The target was a bacterial SCP2 domain-containing protein.

Target sequence: MSLQILTDRITSILGTDSGLDATIKFKTDEGYVFIDSKVVPHTISNLDEDAECTFDVSVKNALKLLEGDLNPMMALMTGKLKIEGDMGVAMTIAKRFGGK

Starting minibinder sequence: SKKRRVENIFRFLLLYGREYMPDKREYRRYARESRRLIKNGKYEEALELQMSFAITIMGDIEELKAQ

A model of the two together, with the target as the first chain:
């Protein structure tokens, strides 16, 4: 599993104008994925920037979350996922990116 | 910290419960009890209640998918 695979998957899911209007960061065991969805087209980078909502999660578990193979509530309760910042943004992301 | 973790889980689960739980009395009861435990510093008890709450929410989501 690699950070580039995660970055590409997020890019594919969001497209250029997702309507999220937020800054999001995935903090992983392999690095960062930072998304600024407040601009069109959205910017996505692997830089460590401050975000309104941060998901602290391994690349493996992030991909499972995006594919619907890991429930975000179970990931949170088992310590596989930590969420910091705006919980409204977090829920919007969980609903948008969760396949199921 | 344990306090911060419990508070973040609480806020996230509360939003999910509001969205997906049909029984408002059950939702409000869990929210009230979890909030009280956190206020009183009973973080292990709060985590246990939060797990039960999450399981309830997940069950309600599965029922909605079956409709």
């Amino acid at each position: 599993m690699s950070l580039q695979i995660l970055t590409d998957r997020i890019t594919s899911i969001l497209g250029t104008d997702s309507g999220l209007d937020a800054t999001i960061k995935f903090k992983t065991d392999e690095g960062y994925v930072f998304i600024d969805s407040k601009v069109v087209p959205h910017t996505i980078s692997n830089l460590d920037e401050d975000a309104e909502c941060t998901f602290d999660v391994s690349v493996k578990n992030a991909l499972k979350l995006l594919e619907g193979d890991l429930n975000p509530m179970m990931a949170l309760m088992t310590g596989k996922l930590k969420i910091e910042g705006d919980m409204g943004v977090a829920m919007t992301i969980a609903k948008r990116f969760g396949g199921k | 910290s344990k306090k911060r973790r419990v508070e973040n889980i609480f806020r996230f689960l509360l939003l999910y419960g509001r969205e997906y739980m049909p029984d408002k009395r059950e939702y409000r009861r869990y929210a009230r009890e979890s909030r009280r435990l956190i206020k009183n510093g009973k973080y292990e008890e709060a985590l246990e209640l939060q797990m039960s709450f999450a399981i309830t929410i997940m069950g309600d989501i599965e029922e909605l998918k079956a409709q």

None of these binders was made or tested in a laboratory; all structures and binding effects are predictions.

The first trial, A54I in the binder's third helix, was predicted to be very harmful. The alanine only grazed target M73 and M77, and with isoleucine in its place the binder could no longer be positioned reliably on the target. A branched side chain probably needed more room than these methionines left. The starting design remained the template, the best design so far and the basis for the next substitution.

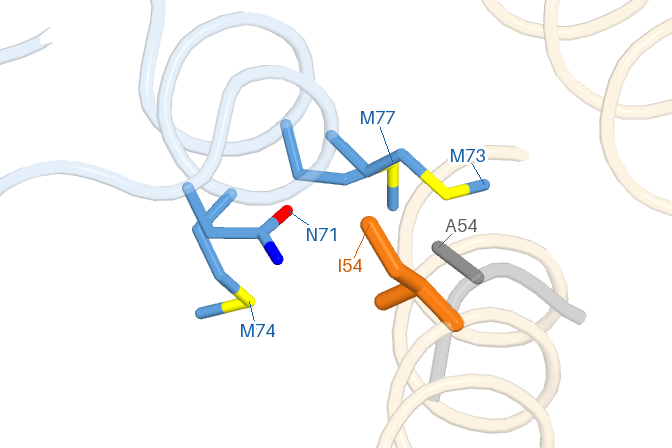
A54I is shown with target N71, M73, M74 and M77, with the old side chain in gray, the new one in orange and target residues in blue. The close-ups each come from a single predicted structure, whose polar contacts are dashed; some don't hold up in repeat predictions, and the text doesn't count them.

I61E, farther along the same helix, was predicted to be helpful. The isoleucine had made only marginal contact with target M73, and the glutamate found no lasting partner. Elsewhere, binder A54 settled against target M77, while binder Y16 lost contact with target A94. These shifts did not clearly explain the gain, although a charged residue may have suited a position with little to bury. I61E was carried into the template.

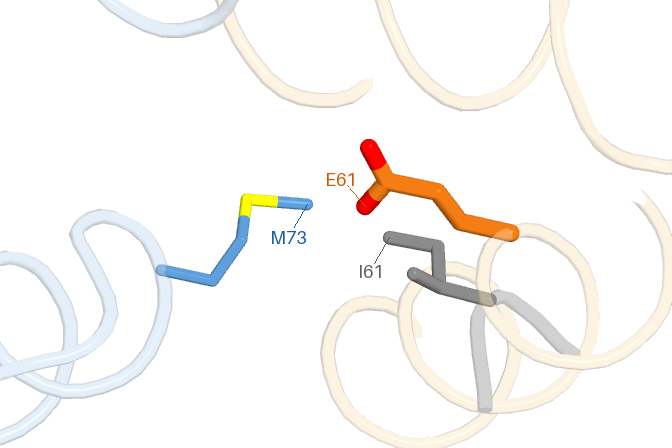
I61E is shown beside target M73.

In the first helix, E19K was predicted to be highly harmful. The glutamate had rested against target M91 and formed a salt bridge with target K95. Lysine touched both residues, but brought its positive charge close to that of K95. Turning an attraction into a repulsion was the likely cost.

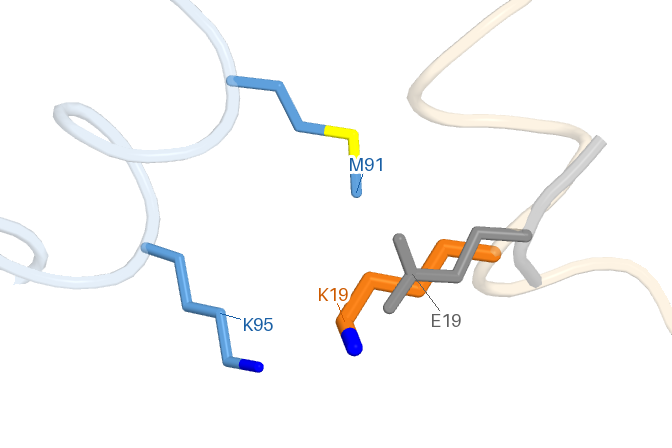
E19K is shown with target M91 and K95.

R11E was predicted to be harmless, though no improvement, so the template kept its arginine. That residue lay against target M87 and donated a hydrogen bond to the backbone of target G85. Glutamate preserved only the M87 contact, and binder A54 also slipped off target M77. The tolerance of a charge reversal suggested that neither the positive charge nor the hydrogen bond was essential.

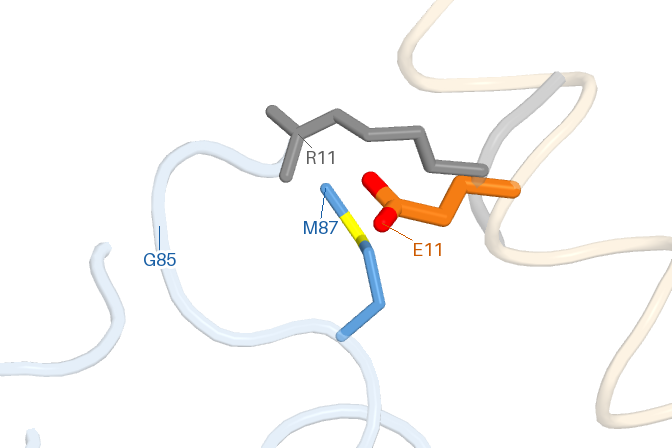
R11E is shown with target G85 and M87.

The next trial made L15Y, which was predicted to be very harmful. Leucine had contacted target M87, whereas tyrosine reached target G88 and M91 as well. Meanwhile, binder A54 lost its contact with target M77. The ring may have nudged the binder out of its preferred seating, a reminder that touching more residues need not mean fitting better.

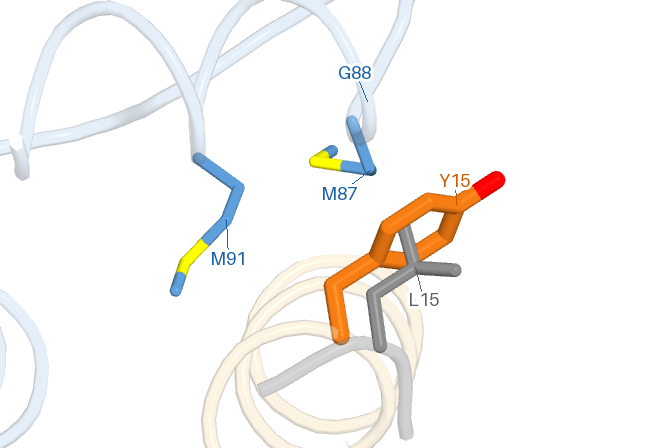
L15Y is shown with target M87, G88 and M91.

Together, R11F/A54N were predicted to be severely harmful. In the template, binder R11 had engaged target G85 and M87, and binder A54 had sat against target M77. The variant gave no dependable bound arrangement to compare. A larger, polar asparagine could have been a poor match for the methionine surface, but this trial could not separate its effect from that of the phenylalanine.

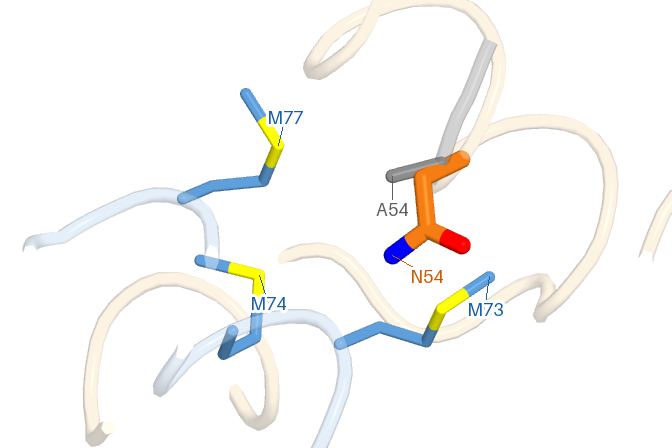
A54N is shown with target M73, M74 and M77, with the variant laid onto the template's pose.

E19D, which shortened the side chain by one carbon, was predicted to be very harmful. Aspartate kept the salt bridge to target K95 and pressed against that lysine, but gave up glutamate's contact with target M91. Binder F12 gained target A94, and binder R11 lost its bond to target G85. Taken with E19K, this suggested that the position needed both a negative charge and enough length to lie along M91.

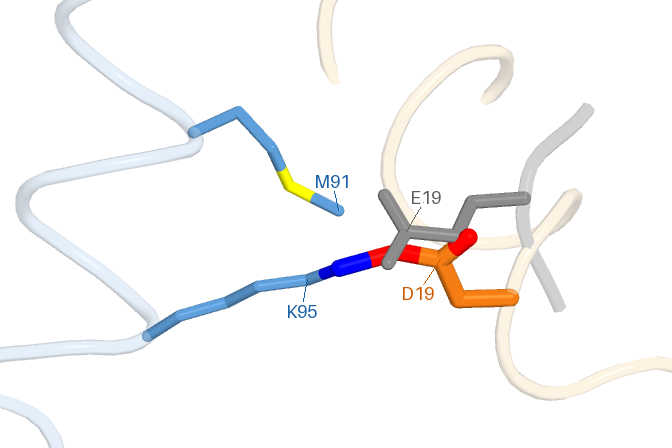
E19D is shown with target M91 and K95.

The substitution F12M was predicted to be severely harmful. Phenylalanine had nestled among target M73, L76, I83, M87, A90 and M91, and with methionine no reliable complex emerged. Both side chains are hydrophobic, but a slim, flexible chain presumably could not fill this hollow as a broad, rigid ring did.

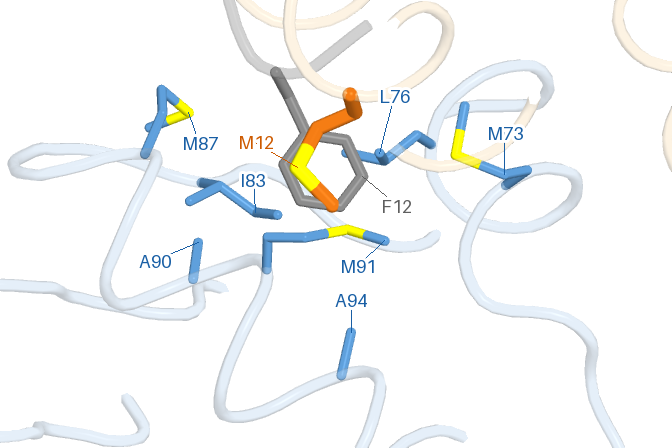
F12M is shown with target M73, L76, I83, M87, A90, M91 and A94.

Near the binder's amino terminus, R4Y was predicted to be highly harmful. Arginine had formed a salt bridge with target E84, while tyrosine merely leaned against it. A new contact between binder L15 and target M91 did not make up the difference. The acidic target residue probably favored a positive partner over a neutral ring.

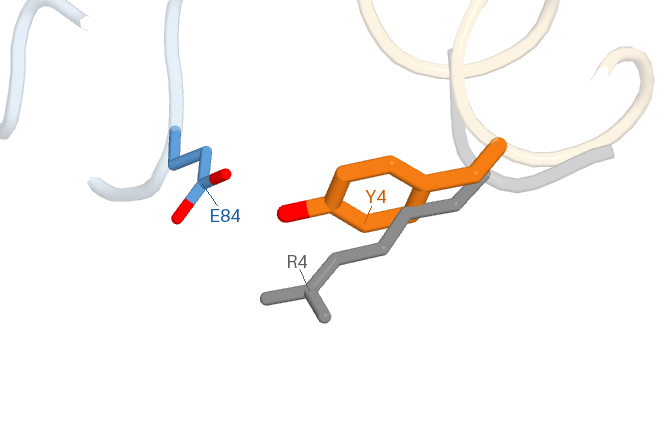
R4Y is shown beside target E84.

L13V came next and was predicted to be very harmful. Both leucine and valine touched target M73, but the variant lost the contact of binder I57 with M73 and the bond from binder R11 to target G85. Valine is shorter and branches next to the backbone, which suits helices less well, so it may have disturbed how the first and third helices met around that methionine.

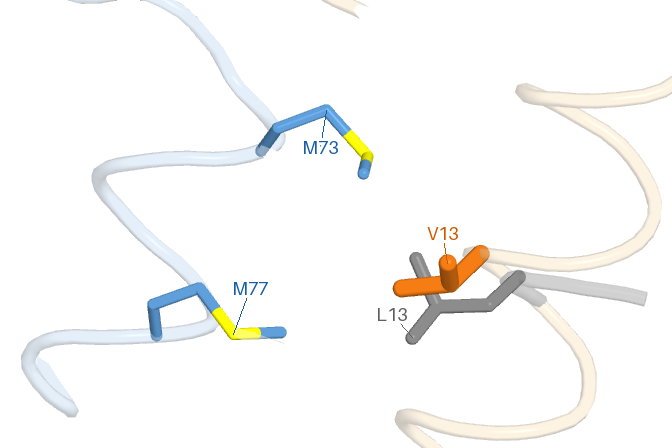
L13V is shown with target M73 and M77.

In the third helix, M51Y was predicted to be harmful. Tyrosine retained methionine's contacts with target M74 and M77. In addition, binder Y16 reached target P72, and binder E61 formed a hydrogen bond with target N71. The contacts alone did not explain the decline, though a flexible side chain may have adapted better to the target's methionines than a flat ring.

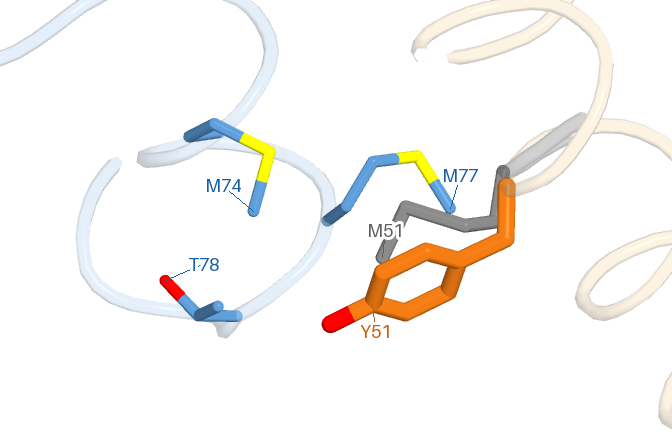
M51Y is shown with target M74, M77 and T78.

Removing a methyl group with A54G was predicted to be severely harmful. Alanine had rested on target M77, and the glycine variant could not be placed with any certainty. Glycine may have both left a gap and loosened the helix. Together with A54I, the result pointed to a site that needed a small side chain with a strong preference for helices.

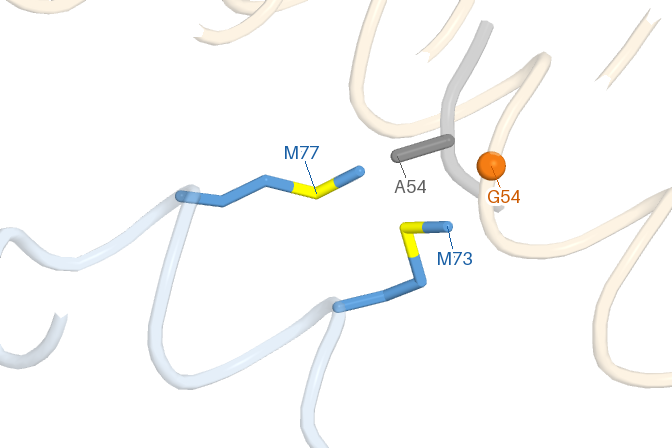
A54G is shown with target M73 and M77.

R11F, now on its own, was predicted to be very harmful. Phenylalanine still touched target M87 but could not bond to the backbone of target G85. Binder F12 and L15 both lost M87, and binder E19 lost target M91, although binder F12, Y16 and E61 gained contacts with target A94, P72 and N71, respectively. Since R11E had shed the same hydrogen bond without penalty, disruption of the neighboring packing was the likelier cause. This variant still had a defined bound arrangement, suggesting that A54N had contributed to its loss in the earlier pair.

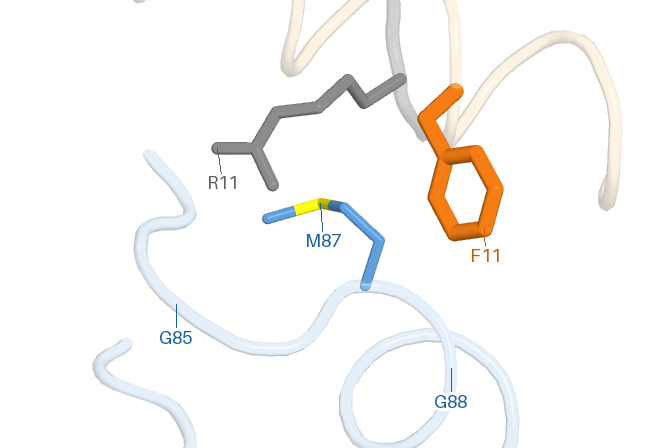
R11F is shown with target G85, M87 and G88.

S34G, in the second helix, was predicted to be helpful. Neither serine nor glycine made a persistent contact with the target. The bond from binder R11 to target G85 disappeared, as did the contact of binder A54 with target M77, so the interface offered no evident explanation. An adjustment within the binder's own fold was one possibility. S34G joined I61E in the template.

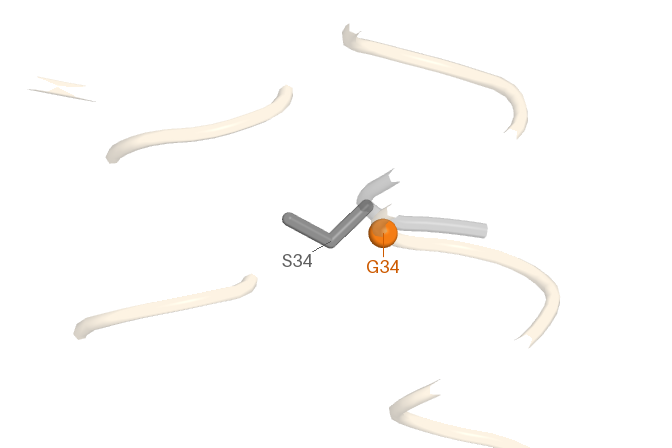
S34G is shown with no target residue close enough to be drawn.

On this template, M58E was predicted to be harmful. The methionine, in the third helix, had lain against target N71, M73 and M74. Glutamate formed a hydrogen bond with N71 and stayed on M73, but lost M74. The new bond apparently did not repay the lost packing and the cost of placing a charge beside nonpolar side chains.

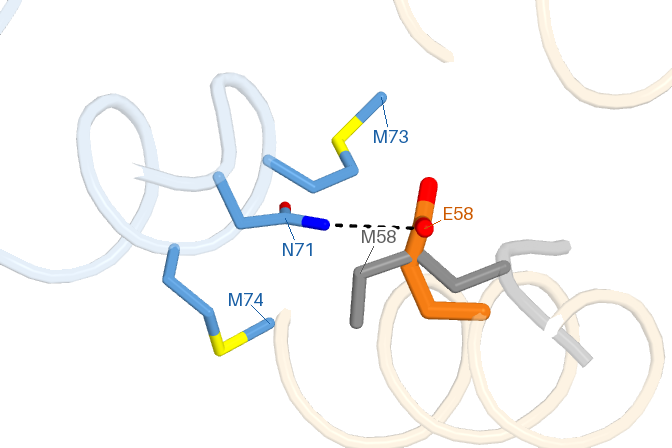
M58E is shown with target N71, M73 and M74.

At the same position, M58W was predicted to be highly harmful. Tryptophan kept target M73 but exchanged target N71 and M74 for the terminal K100. Binder Y16 and Y20 also engaged K100, while binder A54 and I57 came away from M73. The bulky ring seemed to pry the third helix from the methionine patch, and contacts with a probably mobile chain end were likely poor compensation.

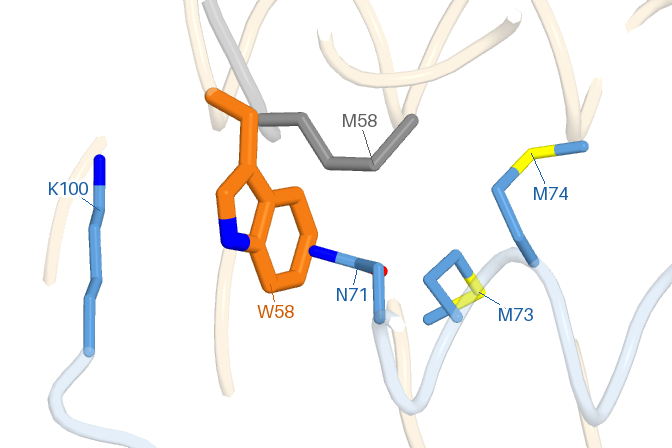
M58W is shown with target N71, M73, M74 and K100.

The pair Y16M/M58I was predicted to be helpful. In the first helix, methionine kept tyrosine's contacts with target M73 and M91. In the third, isoleucine kept those with target N71, M73 and M74, while binder A54 lost M73. The new nonpolar side chains may have fitted the same partners more snugly, but neither was tried alone, so neither could take the credit. Both entered the template.

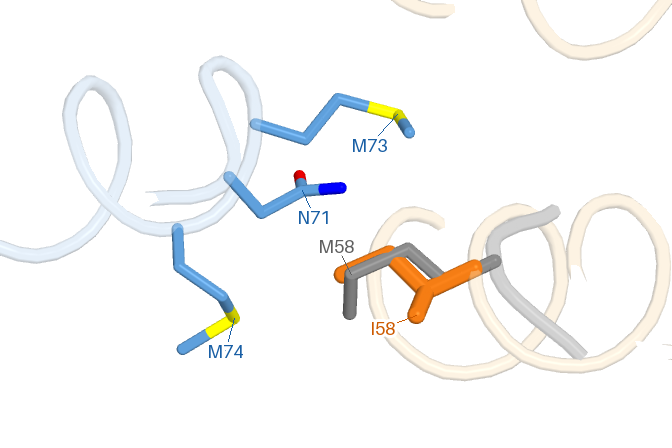
M58I is shown with target N71, M73 and M74.

The best design overall carried Y16M/S34G/M58I/I61E. It was predicted to be far better than the starting design, and its interface was modelled with confidence.

Final sequence: SKKRRVENIFRFLLLMGREYMPDKREYRRYAREGRRLIKNGKYEEALELQMSFAITIIGDEEELKAQ

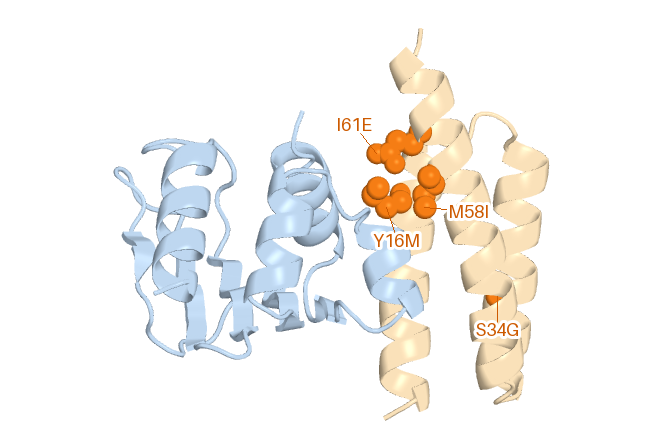
The final complex is shown with the target in pale blue, the binder in pale orange and the side chains that differ from the start as orange spheres.

Overall, the predictions favored a binder whose first and third helices covered the target's methionine-rich surface with closely sized nonpolar side chains. At the center, binder F12 supplied an aromatic ring to the hollow lined by target M73, L76, I83, M87, A90 and M91, flanked by binder I9, L13, L15 and M16. From the third helix, binder Q50, M51, I57 and I58 covered target M73, M74 and M77. Position 58 suited a medium-sized hydrophobic residue, and alanine fared best at position 54.

Around that core, the predictions favored glutamate at binder position 19, long enough to touch target M91 while pairing with target K95. Binder R5 and N8 supplied hydrogen bonds to the target backbone. Arginine was preferred to tyrosine at position 4, although its salt bridge was absent from the final model, and position 11 accepted a flexible side chain of either charge. Binder G34 and E61 were favored without steady target contacts. The changes to avoid, by these predictions, were new aromatic rings at binder positions 4, 11, 15, 51 and 58, loss of the ring at 12, shorter side chains at 13 and 19, any departure from alanine's size at 54, a positive charge at 19 and a negative one at 58.